The target was Doc-like protein: MITLEYICKINKKMIERYGGAGIGIRNKNLAISIIDGINQEVFGRVMYPTVEEKISHIVVGIIQGHIFIDANKRTGLATLLILCDKYNIDVNYDKENLAIEIALNKINESDLSNMLKKWNKK

The starting minibinder was: MTVRDFLLRQLRNTRKHSKDEAERKKASELIKLLESFPPDADNEEVHEAFAKAAGPKSADHIAAYVLVD

Backbone model:
């Protein structure tokens, strides 16, 4: 789906082009846990079985987990839009407000997953 | 994937789904700008032209910068 290395590249580009306090990971163990977690099974159950659930876990993890020193909303939003484009999902929401509402937990991981499923008209 | 194609996808979706007429009209103008570039246009060139037209806070051009390499 996406590597932590690629997400770090996104963060670097966001800081270099648009500014911020610093490039890179603030919480490495959490960052690794979020990315590795999308393929985890617990008691033989796949925890994130759909593309939408995997995308939501990554994006909400970036933003709410505050895994970067700065630009967590910008990085999370860019990651969302790149992944949605890769999987042919149209984001039918005000994109800046979406990132803010995730950061405020007005849209949680389950909410974003359900929104993505609704937008993914297969 | 090109900056041009990424932005066209975002804008065409906005034009189709936005409830705000001003937003749909702006999307149509930006689509015309992007369609004026050839399909293989340089990513950095397209990105800078779009940033000027869309303004500094556009989420679409900010995300598209990932593709400028």

Every structure and binding effect here was computed, not measured.

Trial 1 was P39E/A59P/D69N, and once it was made, the binder was predicted to bind far more loosely. No reliable complex emerged. Binder Ala59 had only grazed the target, but it sat in helix 4, which proline may have distorted. The starting design remained the incumbent.

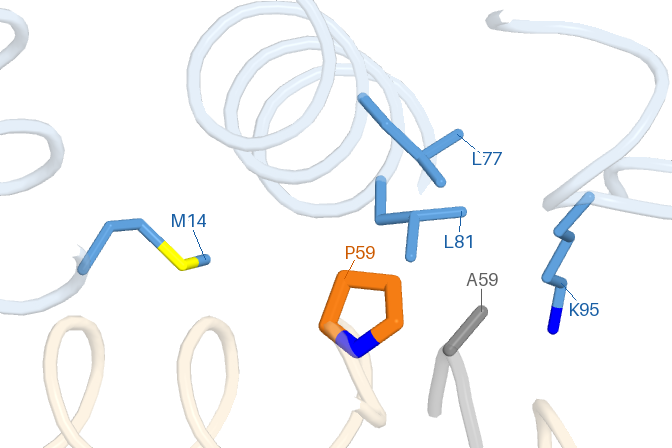
A59P with target Leu77, Leu81 and Lys95, the old side chain gray, the new one orange and target residues blue. In every panel, a dashed line is a polar contact in that particular model; a bond that most other predictions lack is treated as absent in the text.

With D60N/I62V in place in trial 2, predicted binding fell. Neutralizing binder Asp60 removed its salt bridge to target Lys95, while the smaller Val62 rested on target Met14 instead of Tyr18. Either helix 4 swap could have been responsible.

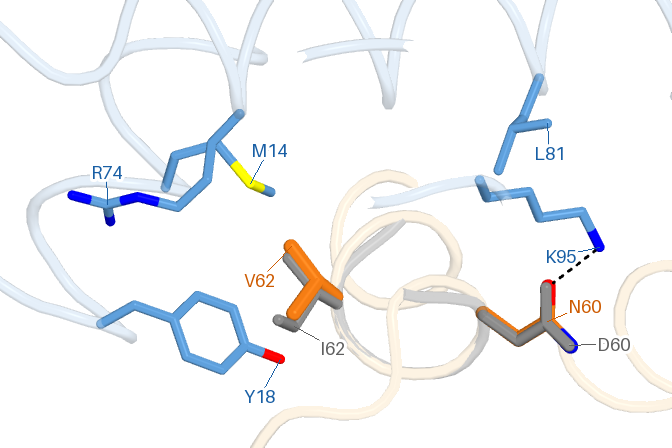
D60N/I62V with target Met14, Tyr18 and Lys95.

In trial 3, the modelled affinity of H61A/Y65A rose above the incumbent's. In helix 4, binder His61 had hydrogen-bonded to target Tyr18, and Tyr65 had covered target Lys13, Met14, Arg17 and Tyr18. The alanines kept little of this, but binder Pro56, Ala59 and Ile62 gained contacts, so trimming bulk perhaps let the helix settle differently. Both swaps were carried forward.

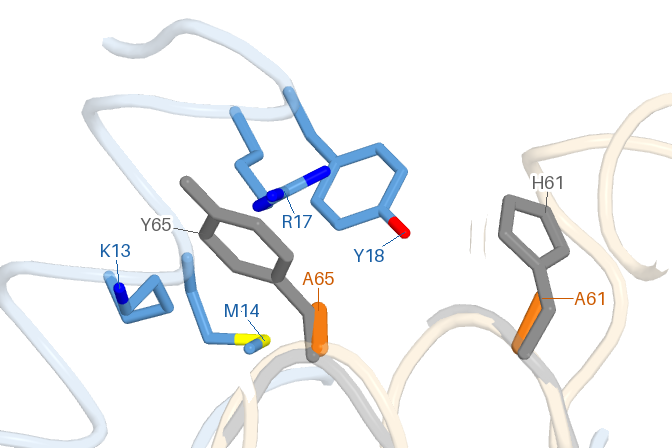
H61A/Y65A with target Lys13, Met14, Arg17 and Tyr18.

Trial 4 scored A59D/V68L against the target: a large loss in predicted affinity. Binder Ala59 had lain against target Lys95 and Glu96, and aspartate put a negative charge near that glutamate, probably repelling it. Binder Leu68 kept valine's backbone hydrogen bond to target Lys13.

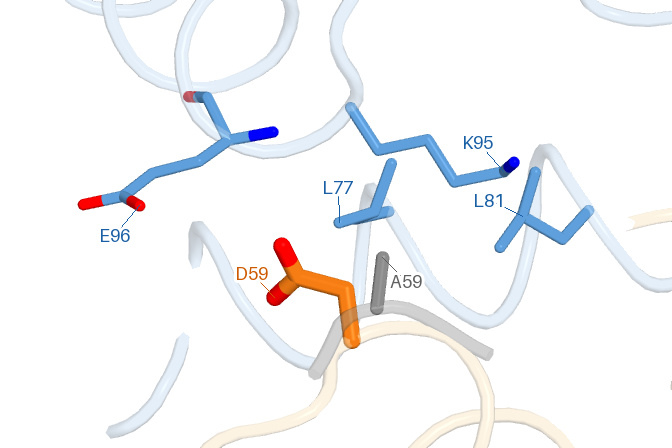
A59D with target Leu77, Lys95 and Glu96.

According to the prediction, trial 5's P56W/I62L bound far worse than the incumbent. The binder's loop residue Pro56 had made a backbone hydrogen bond to target Tyr18, and its Ile62 had touched target Met14 and Tyr18. The variant could not be placed reliably, leaving the cause open.

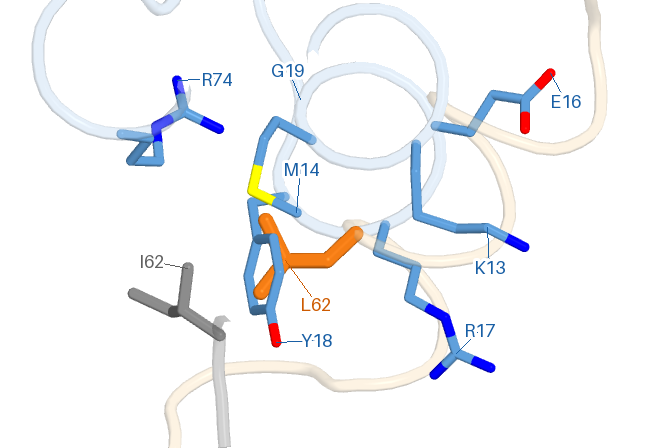
I62L, overlaid on the earlier pose, with target Met14 and Tyr18.

Once F6N/H17S was introduced in trial 6, the binder was expected to hold on far more loosely. In helix 1, binder Phe6 had leaned on target Leu81 and Asp85, and His17 on target Asn92. Small polar side chains probably could not replace those rings, and no dependable binding mode appeared.

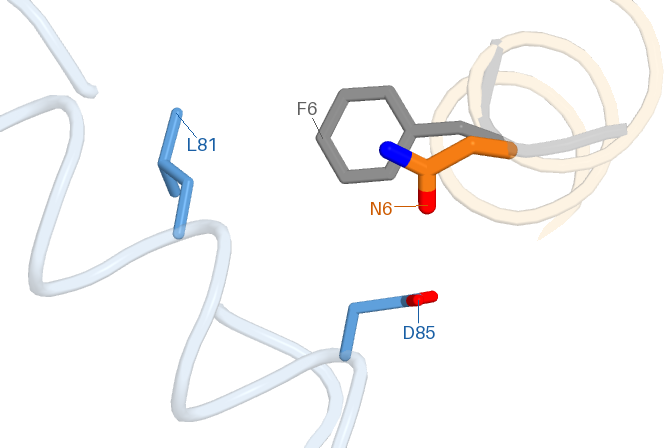
F6N, overlaid on the earlier pose, with target Leu81 and Asp85.

With E21P/A65G in trial 7, computed binding fell steeply. Binder Glu21 had made no lasting contact, and Ala65 had touched only target Arg17. The variant's placement was uncertain, but proline and glycine both tend to destabilize helices, so the fold may have suffered.

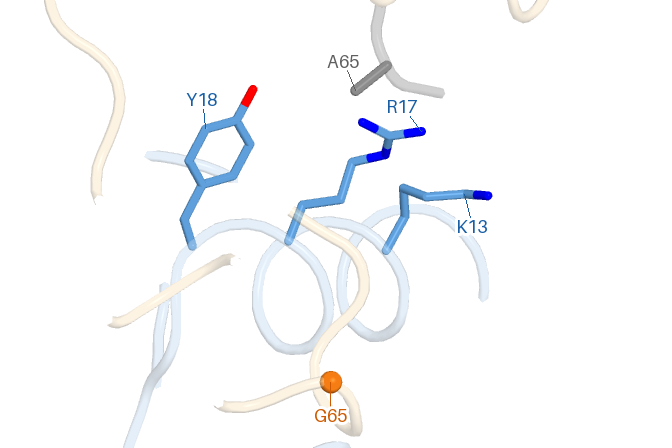
A65G, overlaid on the earlier pose, with target Lys13, Arg17 and Tyr18.

In trial 8, the predicted affinity of A59K/V66W/D69Y sank far below the incumbent's. Binder Val66 had nestled against target Ile10 and Ile82, where tryptophan may have been too large. With three swaps and no trustworthy complex, that remained a guess.

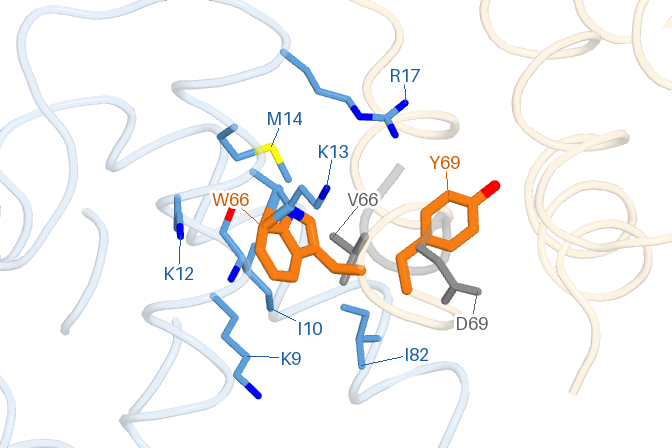
V66W/D69Y with target Ile10, Lys13 and Ile82.

Trial 9 tested K57R/A59I against the target: a gain in predicted affinity. Binder Lys57 had only brushed target Glu96, whereas Arg57 lay against target Tyr18 and made a backbone hydrogen bond to it. Binder position 59 traded target Lys95 and Glu96 for Met14 and Leu77, hydrophobic partners that plausibly suited isoleucine. The pair became part of the incumbent.

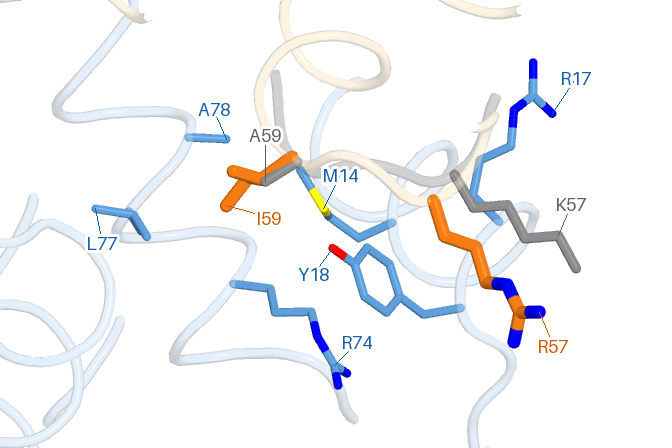
K57R/A59I with target Met14, Tyr18 and Leu77, the old binder overlaid on the new pose.

By the prediction, trial 10's F6V/R9E/A65E bound far worse than the incumbent. Binder Arg9, in helix 1, had formed salt bridges with target Asp85 and Asp90, which glutamate would likely repel. Shrinking binder Phe6 may have added to the damage, though no credible complex was available to show it.

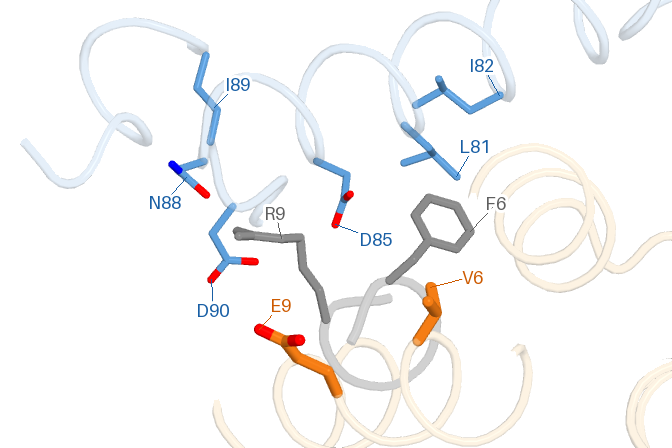
F6V/R9E with target Leu81, Ile82, Asp85 and Asp90.

Once trial 11 brought in F6I/D69A, the modelled grip was far looser. Binder Phe6 had covered target Leu81, Ile82 and Asp85, and the terminal Asp69 had paired with target Lys13. The variant found no convincing position; perhaps branched isoleucine fitted poorly, or the salt bridge was missed.

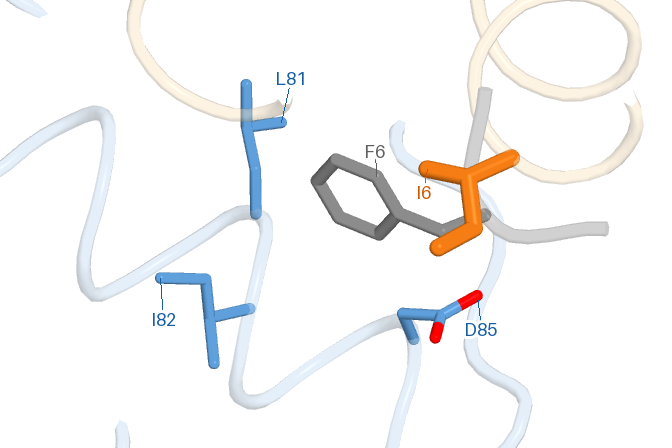
F6I with target Leu81, Ile82 and Asp85.

With H47F/I62Q/A65L in place in trial 12, predicted binding rose sharply. Binder His47, in helix 3, and Ala65 had lacked stable contacts. Now Phe47 met target Arg17, and Leu65 spanned target Lys13, Arg17 and Tyr18. Binder Gln62 kept isoleucine's contacts with target Met14 and Tyr18 but gave up Lys13 and Arg17. Lysine and arginine have long hydrocarbon stems, which may explain why nonpolar partners suited them. All three swaps were carried forward.

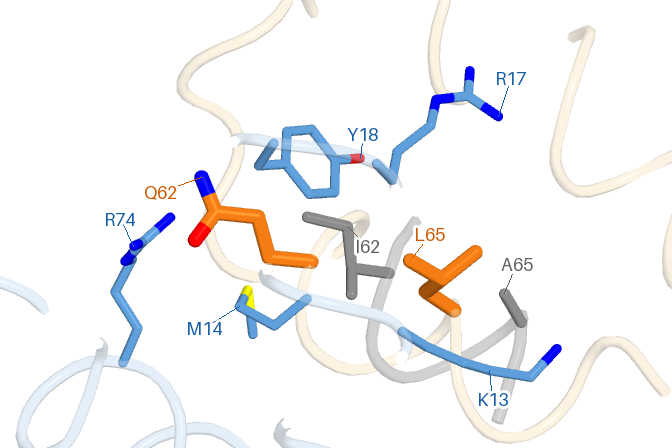
I62Q/A65L with target Lys13, Met14, Arg17 and Tyr18.

In trial 13, the computed affinity of F47H/L65Y dropped below the incumbent's. Both swaps restored starting residues. Binder His47 hardly reached target Arg17, and although Tyr65 kept leucine's partners, binder Gln62 lost target Met14. The larger ring may have displaced its neighbours.

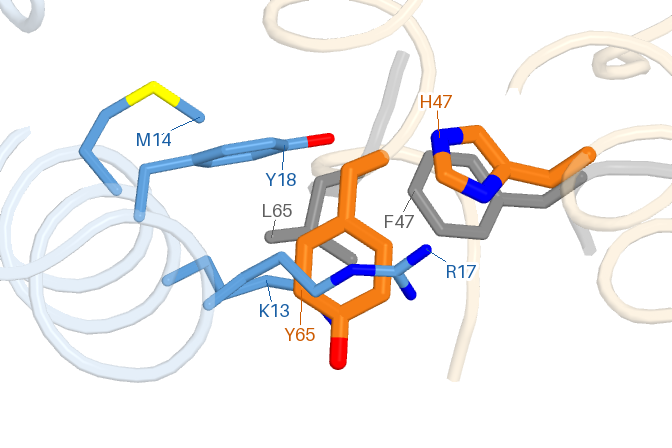
F47H/L65Y with target Lys13, Met14, Arg17 and Tyr18.

Trial 14 scored N13D/E48R against the target: a loss in predicted affinity. Binder Asn13 had hydrogen-bonded to target Asn92 and the Val91 backbone; aspartate lost both bonds and sat near the like charge of target Asp90. Reversing the charge of binder Glu48 also removed its salt bridge to target Arg17, so both swaps looked electrostatically unfavorable.

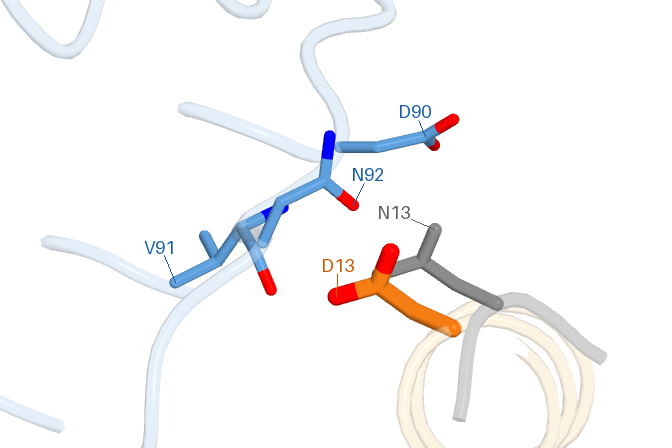
N13D with target Asp90, Val91 and Asn92.

According to the prediction, trial 15's F6H/L65F bound far worse than the incumbent. Binder His6 gained a hydrogen bond to target Asp85 but lost Ile82, and binder Phe65 lost target Tyr18. The binder's Gln62 and Val66 shed contacts too. One new polar bond apparently could not repay the lost packing.

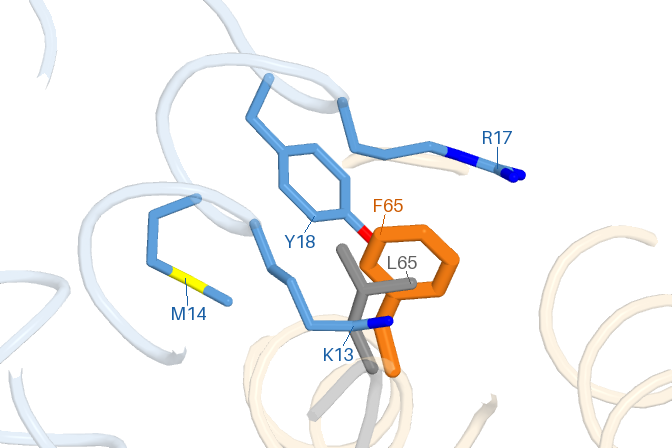
L65F with target Lys13, Arg17 and Tyr18.

Once F6Y/F47E was made in trial 16, the binder was predicted to bind far more loosely. The two phenylalanines had rested on the target's Leu81 patch and Arg17, respectively. Burying a hydroxyl or losing the ring against arginine could have been costly, but the complex was too uncertain to tell.

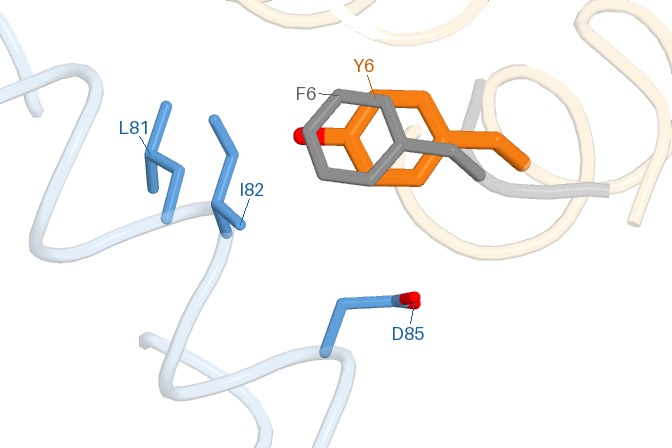
F6Y with target Leu81, Ile82 and Asp85.

With R9Q/L65E in trial 17, modelled binding fell steeply. Binder Gln9 still touched target Asp85 but lost both of arginine's salt bridges and its hydrogen bonds to target Asn88. Binder Glu65 gained a salt bridge to target Arg17 while releasing Lys13 and Tyr18, seemingly too little compensation.

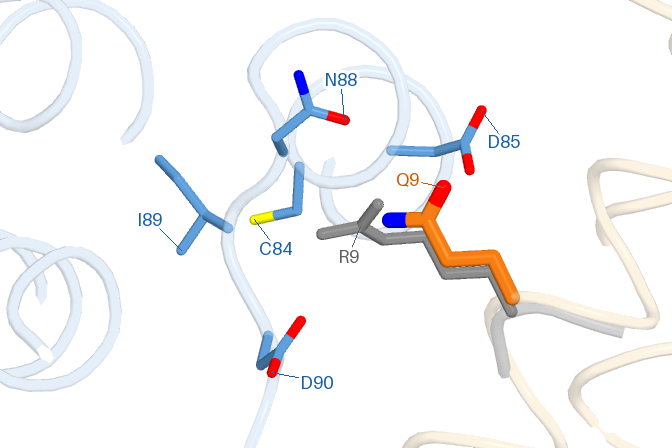
R9Q with target Asp85, Asn88 and Asp90.

In trial 18, the expected affinity of M1F/E48Y sank far below the incumbent's. At the binder's N-terminus, Met1 had touched target Ile82 and Asp85, whereas phenylalanine moved to target Lys86. Binder Tyr48 only skimmed target Arg17, so the loss of glutamate's salt bridge may again have contributed.

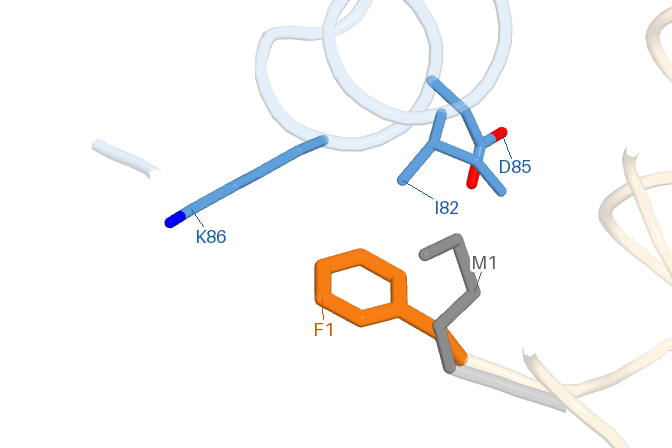
M1F with target Ile82, Asp85 and Lys86.

Trial 19 tested L65F/V68S against the target: a loss in predicted affinity. Binder Phe65 again missed target Tyr18, and Ser68, in the tail, lost valine's backbone hydrogen bond to target Lys13. The drop was milder than with F6H/L65F, hinting that the histidine had done harm of its own.

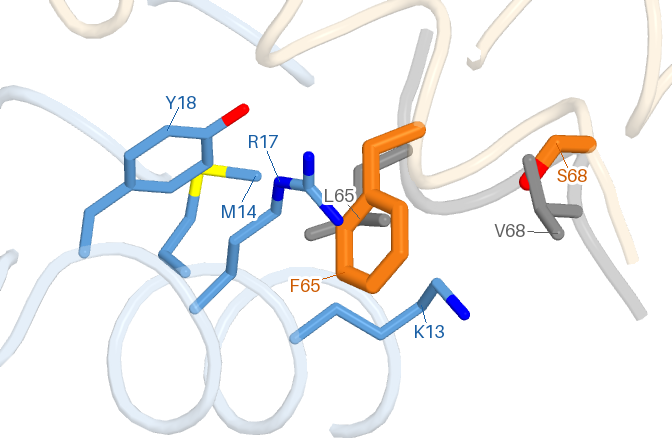
L65F/V68S with target Lys13, Arg17 and Tyr18.

The best design was therefore that of trial 12, carrying H47F/K57R/A59I/H61A/I62Q/Y65L. It was predicted to bind far better than the start, with a confidently modelled interface.

Its sequence was: MTVRDFLLRQLRNTRKHSKDEAERKKASELIKLLESFPPDADNEEVFEAFAKAAGPRSIDAQAALVLVD

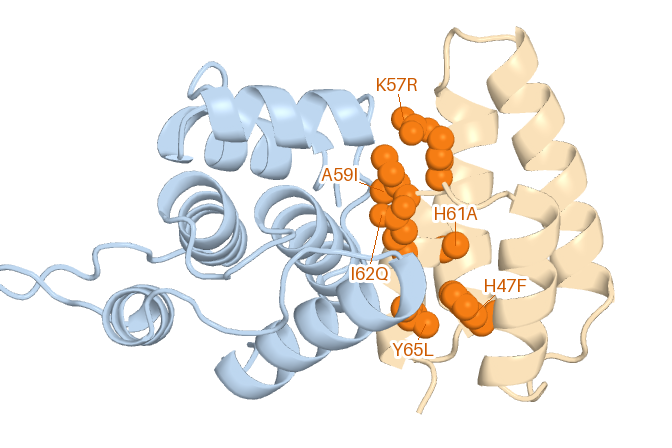
The whole final complex, target pale blue and binder pale orange, with side chains that differ from the start as orange spheres.

So what did this target want? In binder helix 1, the predictions favored phenylalanine at position 6 against target Leu81 and Ile82, arginine at 9 bridging target Asp85 and Asp90, and neutral asparagine at 13 bonding to target Val91 and Asn92. In helix 3, they favored phenylalanine at 47 and glutamate at 48, both engaging target Arg17.

Along binder helix 4, they favored medium-sized aliphatic side chains: Ile59 on target Leu77, Leu65 across target Lys13, Arg17 and Tyr18, and Val66 against target Ile10 and Ile82. These came with a small residue at 61, glutamine at 62, and an acid at 60 for target Lys95.

The predictions disfavored variants that replaced binder Phe6 or Arg9, put acids near target Asp90 or Glu96, exchanged binder Leu65 or Val66 for aromatic rings, or placed proline or glycine in a helix. Because swaps always came in groups, each preference for a single position remained an inference.